Q: The target is an anti-sigma factor antagonist from unclassified Ignavibacteriales.

Target sequence: MKFSSENREGMTIENVHLARATYNCAEEFKEILNKNITKNNFNFIVNLEECKYMDSTFLGALVSISKKLKELGGSLKIANLHSEALILFEITGMMRIFEVYKNVDEAVANFTNSVEK

Starting minibinder sequence: QEESDFRYYYDEDDEEDLEELRKVRRIARRFRRVYPRIYRKYKRALDRLLESVERSEEAEEALDGAEEIGDDFIELALEFARKNAQ

Structure prediction before any mutation:
């Protein structure tokens, strides 16, 4: 299974079970996330724990989804980036677009704190 | 200005997290020194993308263009990260 979805604390967690997230899967990933957008689920965490490589098409998919979620009043958070991907995000400036967390638990905690207030 | 662009959430009390962030930033600075022209070209595209997202323009069209320009950059950055993450 390339992707799996779960819900926690009002967030939808999308797990990417691919070592290489590329143009070959970018459309399927966008379709899965779009299908999971509901009246109560505008806030997503993309878990990249298993992912060591991304191409520009997959990164573009993440940016596109992030903008869509923002337009709906929600958010996209990134979690569990490996060192190489984290360096890539720093080099490319993706930190200016995405909220990046050490792990899923931290991303969920940040969301629950902001909603309670 | 640089602090307002940073959206990486690590525990500041965790020494391993802080050390990882320092290494990541150090490697990113080295990449920019080694490939300054390539980085500058990409940086201009990134700045246009960020402006478009902020202004709610047709970001998907701009993103598609930037993605094509970025593939060689992405692969170069990942190769560099792999060699320097040791």
């Amino acid at each position: 299974m390339k992707f799996s979805s779960e819900n926690r604390e009002g967030m939808t967690i999308e797990n990417v079970h691919l070592a290489r997230a590329t143009y070959n899967c970018a459309e399927e990933f966008k379709e899965i996330l779009n299908k999971n957008i509901t009246k109560n689920n505008f806030n997503f965490i993309v878990n990249l724990e298993e992912c060591k490589y991304m191409d520009s098409t997959f990164l573009g998919a993440l940016v596109s989804i992030s903008k869509k979620l923002k337009e709906l009043g929600g958010s996209l958070k990134i979690a569990n980036l490996h060192s190489e991907a984290l360096i890539l995000f720093e080099i490319t400036g993706m930190m200016r677009i995405f909220e990046v967390y050490k792990n899923v638990d931290e991303a969920v905690a940040n969301f629950t704190n902001s909603v309670e207030k | 200005q640089e602090e307002s662009d940073f959206r990486y959430y690590y525990d500041e009390d965790d020494e391993e997290d802080l050390e990882e962030l320092r290494k990541v930033r150090r490697i990113a600075r080295r990449f920019r020194r080694v490939y300054p022209r390539i980085y500058r070209k990409y940086k201009r595209a990134l700045d246009r993308l960020l402006e478009s997202v902020e202004r709610s323009e047709e970001a998907e069209e701009a993103l598609d263009g930037a993605e094509e320009i970025g593939d060689d950059f992405i692969e170069l950055a990942l190769e560099f990260a792999r060699k320097n993450a040791q």

A: All structures and binding effects here are computed predictions, not laboratory measurements.

Q: If I27W were made in the binder, would predicted binding suffer?

A: Yes, badly. I27, in the first helix, rests against target I87. Tryptophan finds no stable contact, and binder A81 and R82 lose target E84, suggesting that the ring is too bulky here.

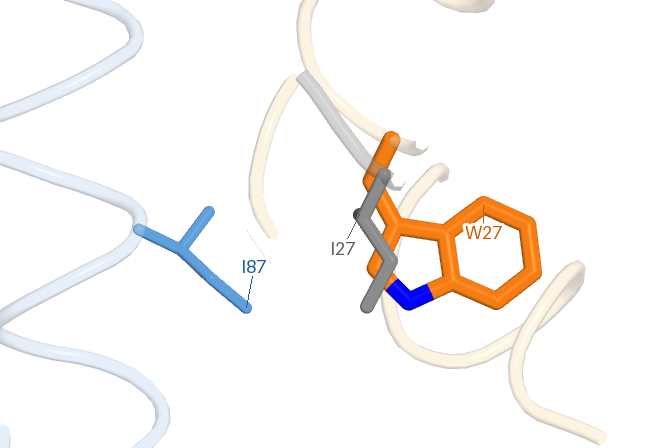
I27W beside target I87, with the old side chain gray, the new one orange and target residues blue. Throughout, dashed lines are the polar contacts of just the one model drawn; the text counts only contacts that most of the models share.

Q: Which direction does predicted binding move with L50D, V53Q, D71H and A81H?

A: Sharply downward. The mutant cannot be placed reliably on the target. Binder L50 lay against target R96 and I97, and binder A81 against target E84 and I87. Polar replacements may spoil that packing, but no single edit can be blamed.

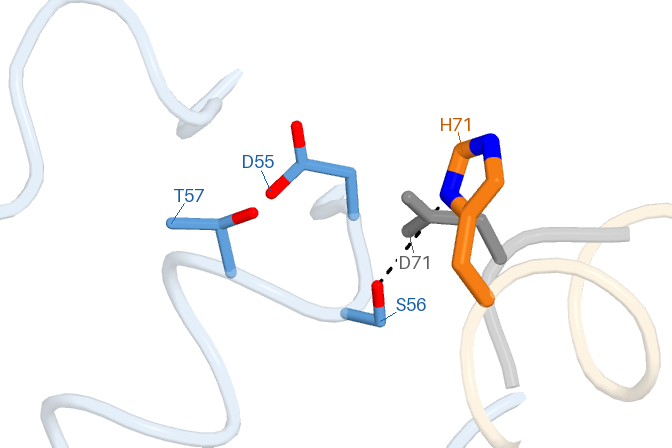
D71H near target D55, S56 and T57.

Q: Can you tell me whether L46F damages the interface?

A: No damage is predicted; binding likely holds. In the second helix, phenylalanine trades leucine's contacts with target T92 and G93 for the hydrophobic M94 and I97, apparently an even exchange. The starting design remains the parent sequence.

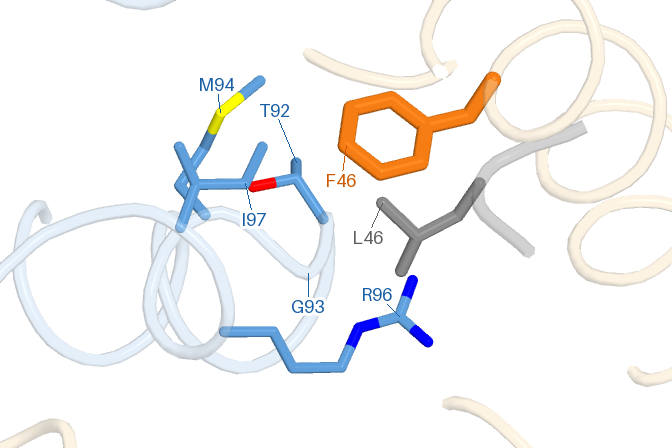
L46F among target T92, G93, M94 and I97.

Q: Is predicted binding impaired by Y9W, Y10H, E20Q and F31H?

A: Yes, severely, and no reliable pose emerges. Binder Y9 made a backbone hydrogen bond to target V100, while binder E20 and F31 covered target L86 and I91. Putting polar histidine against I91 is one possible cause.

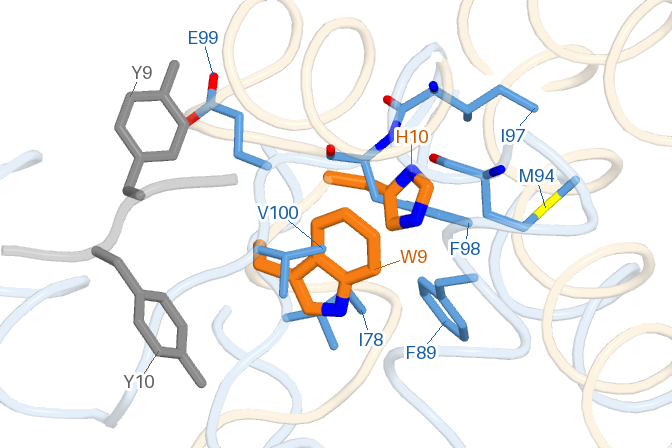
Y9W and Y10H laid onto the parent sequence's pose, near target F98, E99 and V100.

Q: If L46F, A66Y and L78Y were made, would binding suffer?

A: No, it is predicted to improve, and this becomes the parent sequence. In the third helix, Y66 reaches target S56 and M94, where alanine had no stable contact. Y78 keeps leucine's packing on target Y53 and L88, adds E84 and hydrogen-bonds to the K52 backbone. Since L46F alone is neutral, the tyrosines probably contribute, perhaps together with it.

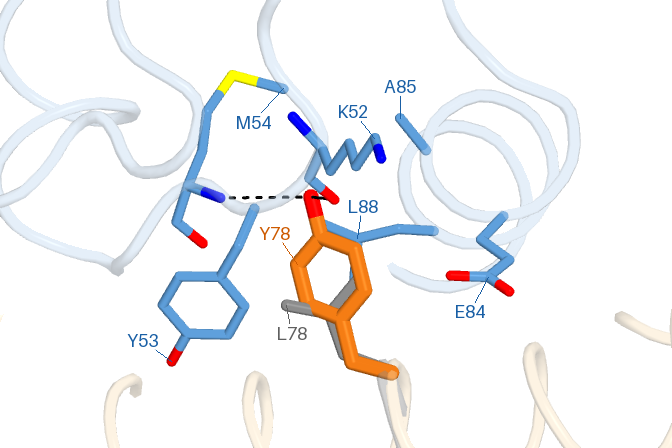
L78Y among target K52, Y53, E84 and L88.

Q: Which direction does predicted binding move with Y39H, I74V and A77Y?

A: Steeply downward. Binder position 39 loses a faint contact, and V74 touches target Y53 instead of S56 and L88. Where alanine met target I91, tyrosine also reaches I87 and L88, but second-helix contacts with the target disappear. The large ring may wedge the surfaces apart.

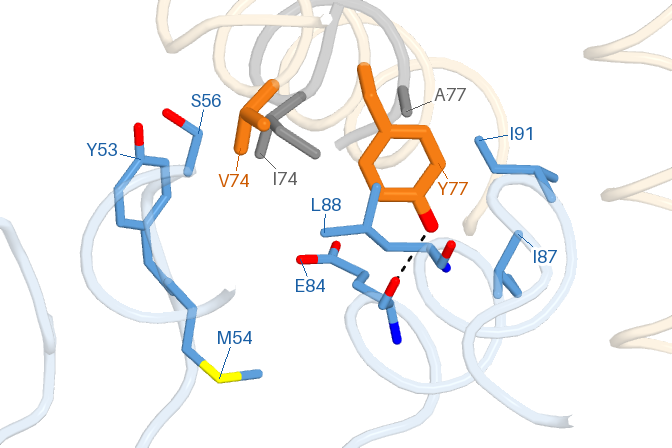
I74V and A77Y near target Y53, I87, L88 and I91.

Q: Can you tell me whether D5F, F6E, R7N and Y9K damage the interface?

A: Binding is predicted to hold, and the parent sequence stays. In the binder's opening loop, positions 5 and 6 let go of the target, but N7 and K9 keep their backbone hydrogen bonds to target V100, and N7 adds target M95. Backbone pairing can survive very different side chains, which may explain the tolerance.

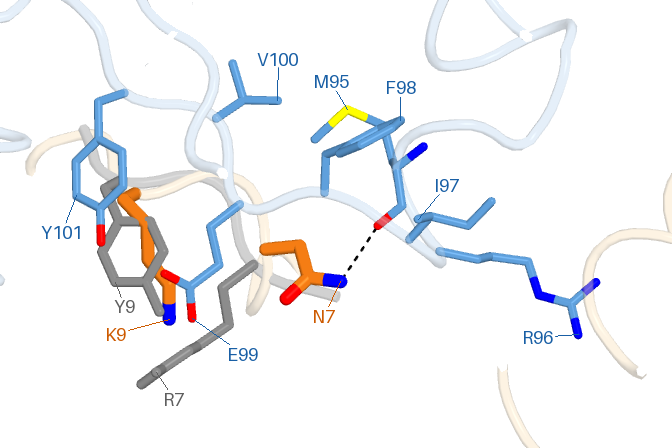
R7N and Y9K along target M95 to Y101.

Q: Is predicted binding impaired by binder edits F6W, R7M and S56V?

A: Yes, impaired. W6 loses phenylalanine's packing on target M95, and M7 loses the backbone bond to target V100. Binder V56 now touches target E71. The broken pairing is a plausible cause, though it is not isolated.

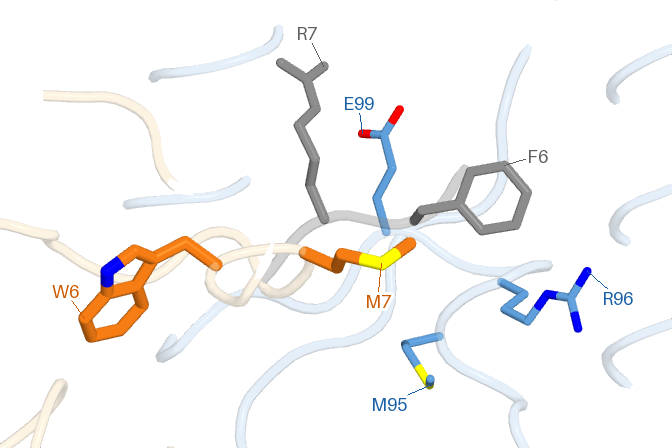
F6W and R7M near target M95, R96 and E99.

Q: If D71Q were made, would binding suffer?

A: No, it is expected to improve, and the edit joins the parent sequence. Binder D71, in the third helix, hydrogen-bonds to target S56 but sits near the negative target D55. Neutral glutamine keeps the bonding and presumably relieves the repulsion. The earlier D71H came with other edits, so it is no clean comparison.

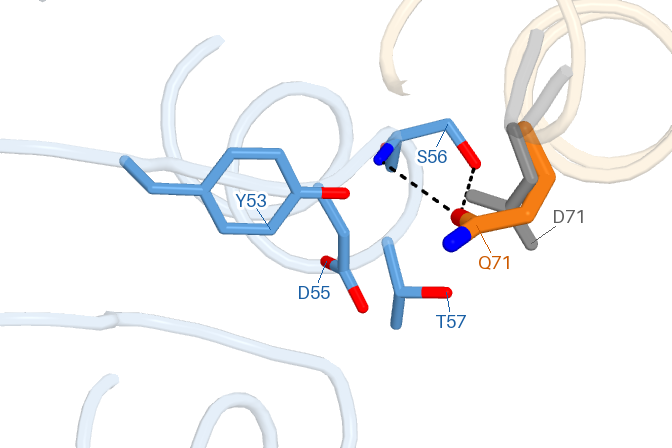
D71Q beside target D55 and S56.

Q: Which direction does predicted binding move with Y9H, E54Y and A59D?

A: Downward. H9 keeps its backbone bond to target V100 and hydrogen-bonds to target Y101, but leaves E99. Y54 only grazes the target, D59 loosens alanine's contact with target K67, and binder L63 loses target V63. These small losses may add up.

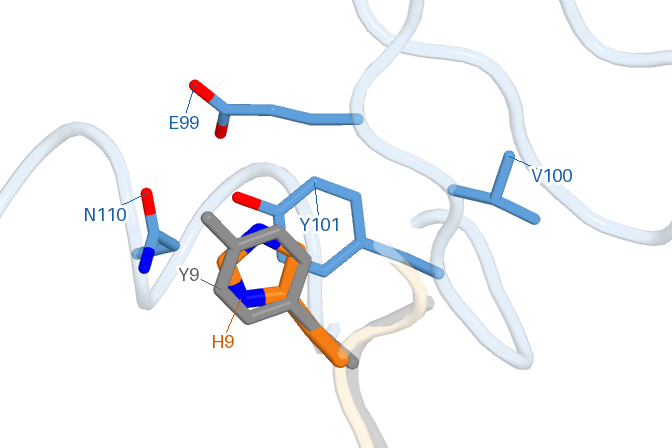
Y9H beside target E99, V100 and Y101.

Q: Can you tell me whether A77L damages the interface?

A: Yes, predicted binding suffers. Leucine adds target L88 to alanine's contact with I91, but binder F73 loses target T92 and binder I74 loses target L59. As with tyrosine here, extra bulk seems to displace other packing.

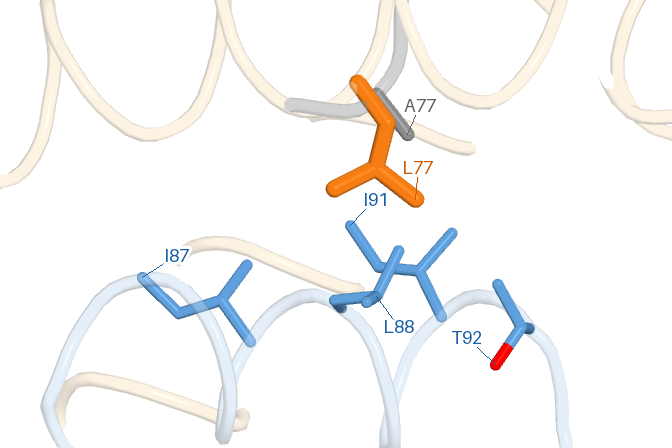
A77L against target L88 and I91.

Q: Is predicted binding impaired by Y9H alone?

A: No, it's preserved, and the parent sequence is unchanged. Histidine keeps tyrosine's packing on target E99 and Y101 and the backbone bond to V100. An added hydrogen bond to Y101 brings no clear benefit.

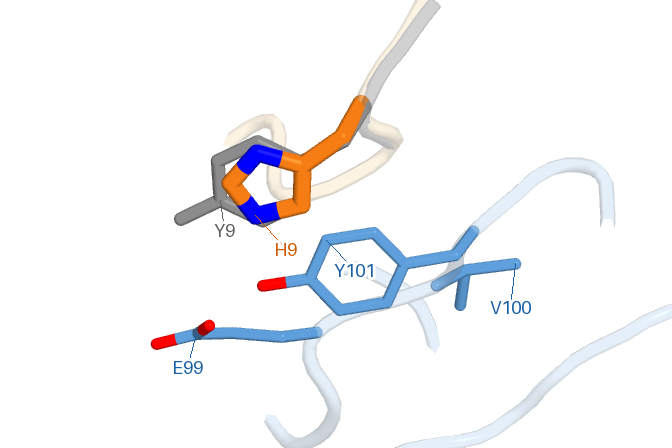
Y9H alongside target E99, V100 and Y101.

Q: If R7G, Y9H, E54Y and I74V were made, would binding suffer?

A: No, it is predicted to improve, giving a new parent sequence. G7 gives up arginine's packing but extends backbone bonding from target V100 to M95 and F98, perhaps because glycine is flexible. H9 keeps tyrosine's contacts. Y54 hydrogen-bonds to the target R96 backbone, where glutamate only brushed K70. V74 retains isoleucine's contacts except target T92. The credit belongs to the set, though valine's fit here points to A77Y as the likelier trouble earlier.

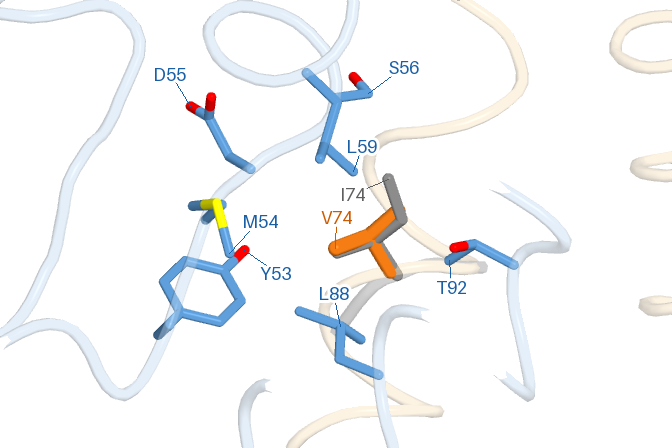
I74V among target Y53, D55, S56, L59 and L88.

Q: Which direction does predicted binding move with I27M, A59D and E67I?

A: It stays about flat, so these are not kept. Flexible methionine still meets target I87, unlike tryptophan. D59 again loosens contact with target K67. Binder I67 keeps glutamate's packing on target T57 and its backbone bond to target S56, so charge seems dispensable there.

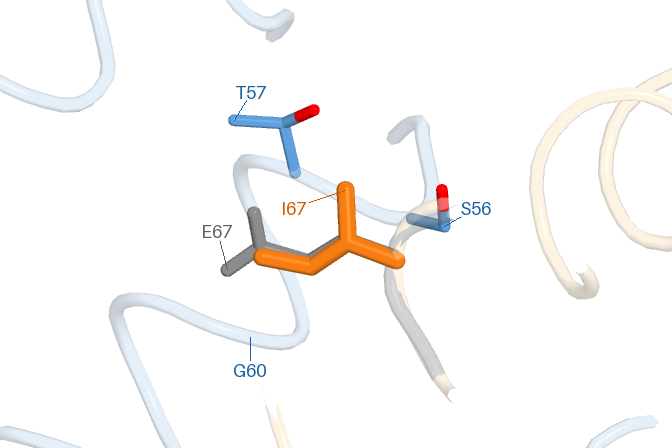
E67I near target S56, T57 and G60.

Q: Can you tell me whether D5R, F46P, E67D and V74A damage the interface?

A: Yes, predicted binding suffers heavily. R5 removes a like-charge pairing with target E99, but P46 loses target M94 and I97, and proline may distort the helix. Binder D67 loses its contacts, and A74 keeps only target S56. Lost hydrophobic packing probably matters, though the edits cannot be separated.

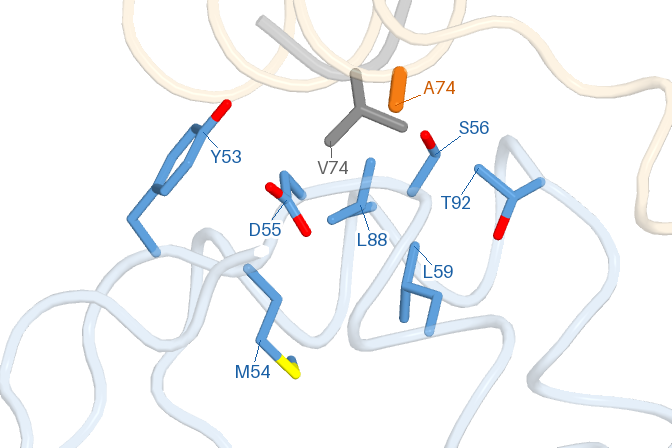
V74A near target Y53, S56, L59 and L88.

Q: Is predicted binding impaired by S52A?

A: No, it's preserved, and the parent sequence stands. In the second helix, the backbone hydrogen bond to target K67 fades to a faint contact, and binder L49 and V53 lose some packing. These losses do not explain the steady result.

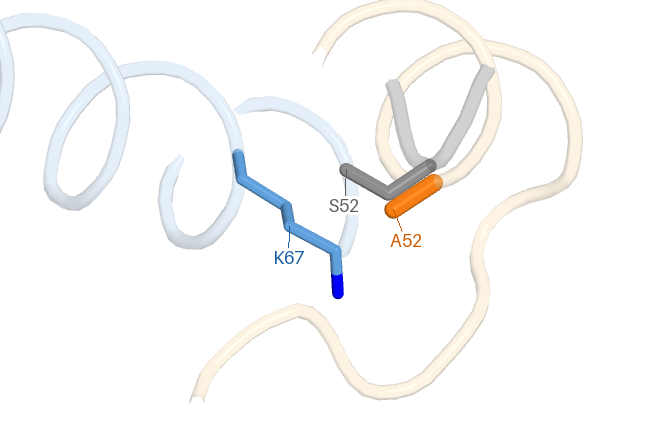
S52A beside target K67.

Q: Which design is best overall?

A: The one carrying R7G, Y9H, L46F, E54Y, A66Y, D71Q, I74V and L78Y. It is predicted to bind far better than the start, with a confidently modelled interface.

Its sequence: QEESDFGYHYDEDDEEDLEELRKVRRIARRFRRVYPRIYRKYKRAFDRLLESVYRSEEAEEALDGYEEIGQDFVELAYEFARKNAQ

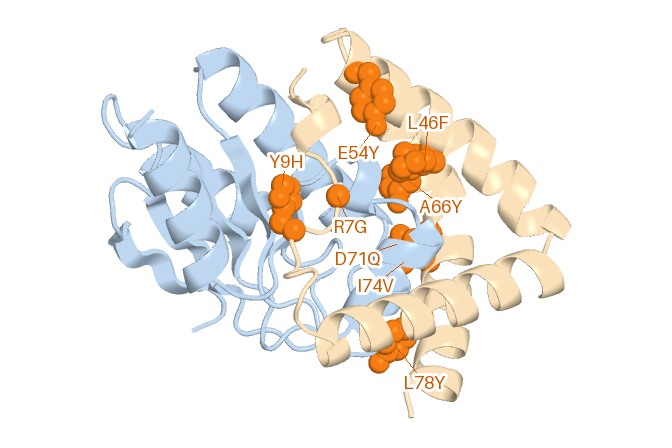
The final complex, with the target pale blue, the binder pale orange and side chains that differ from the start as orange spheres.

Q: What does this target want from a binder?

A: The predictions favor hydrophobic cover for target L86, I87, L88, I91, M94 and I97. On the binder, that means a moderate side chain such as isoleucine or methionine at 27, alanine at 77, valine or isoleucine at 74, and leucine or phenylalanine at 46, with V24, F31, L50 and F73 retained. Tyrosines at 66 and 78 are favored as part of a set.

They also favor backbone pairing of binder positions 7 and 9 with target V100, where several side chains work, and a neutral hydrogen-bonding glutamine at 71, facing target D55 and S56.

They disfavor bulk at 27 or 77 and negative charge beside target D55. Less certainly, since these edits came in groups, they argue against polar residues at 31, 50 and 81, proline at 46 and alanine at 74.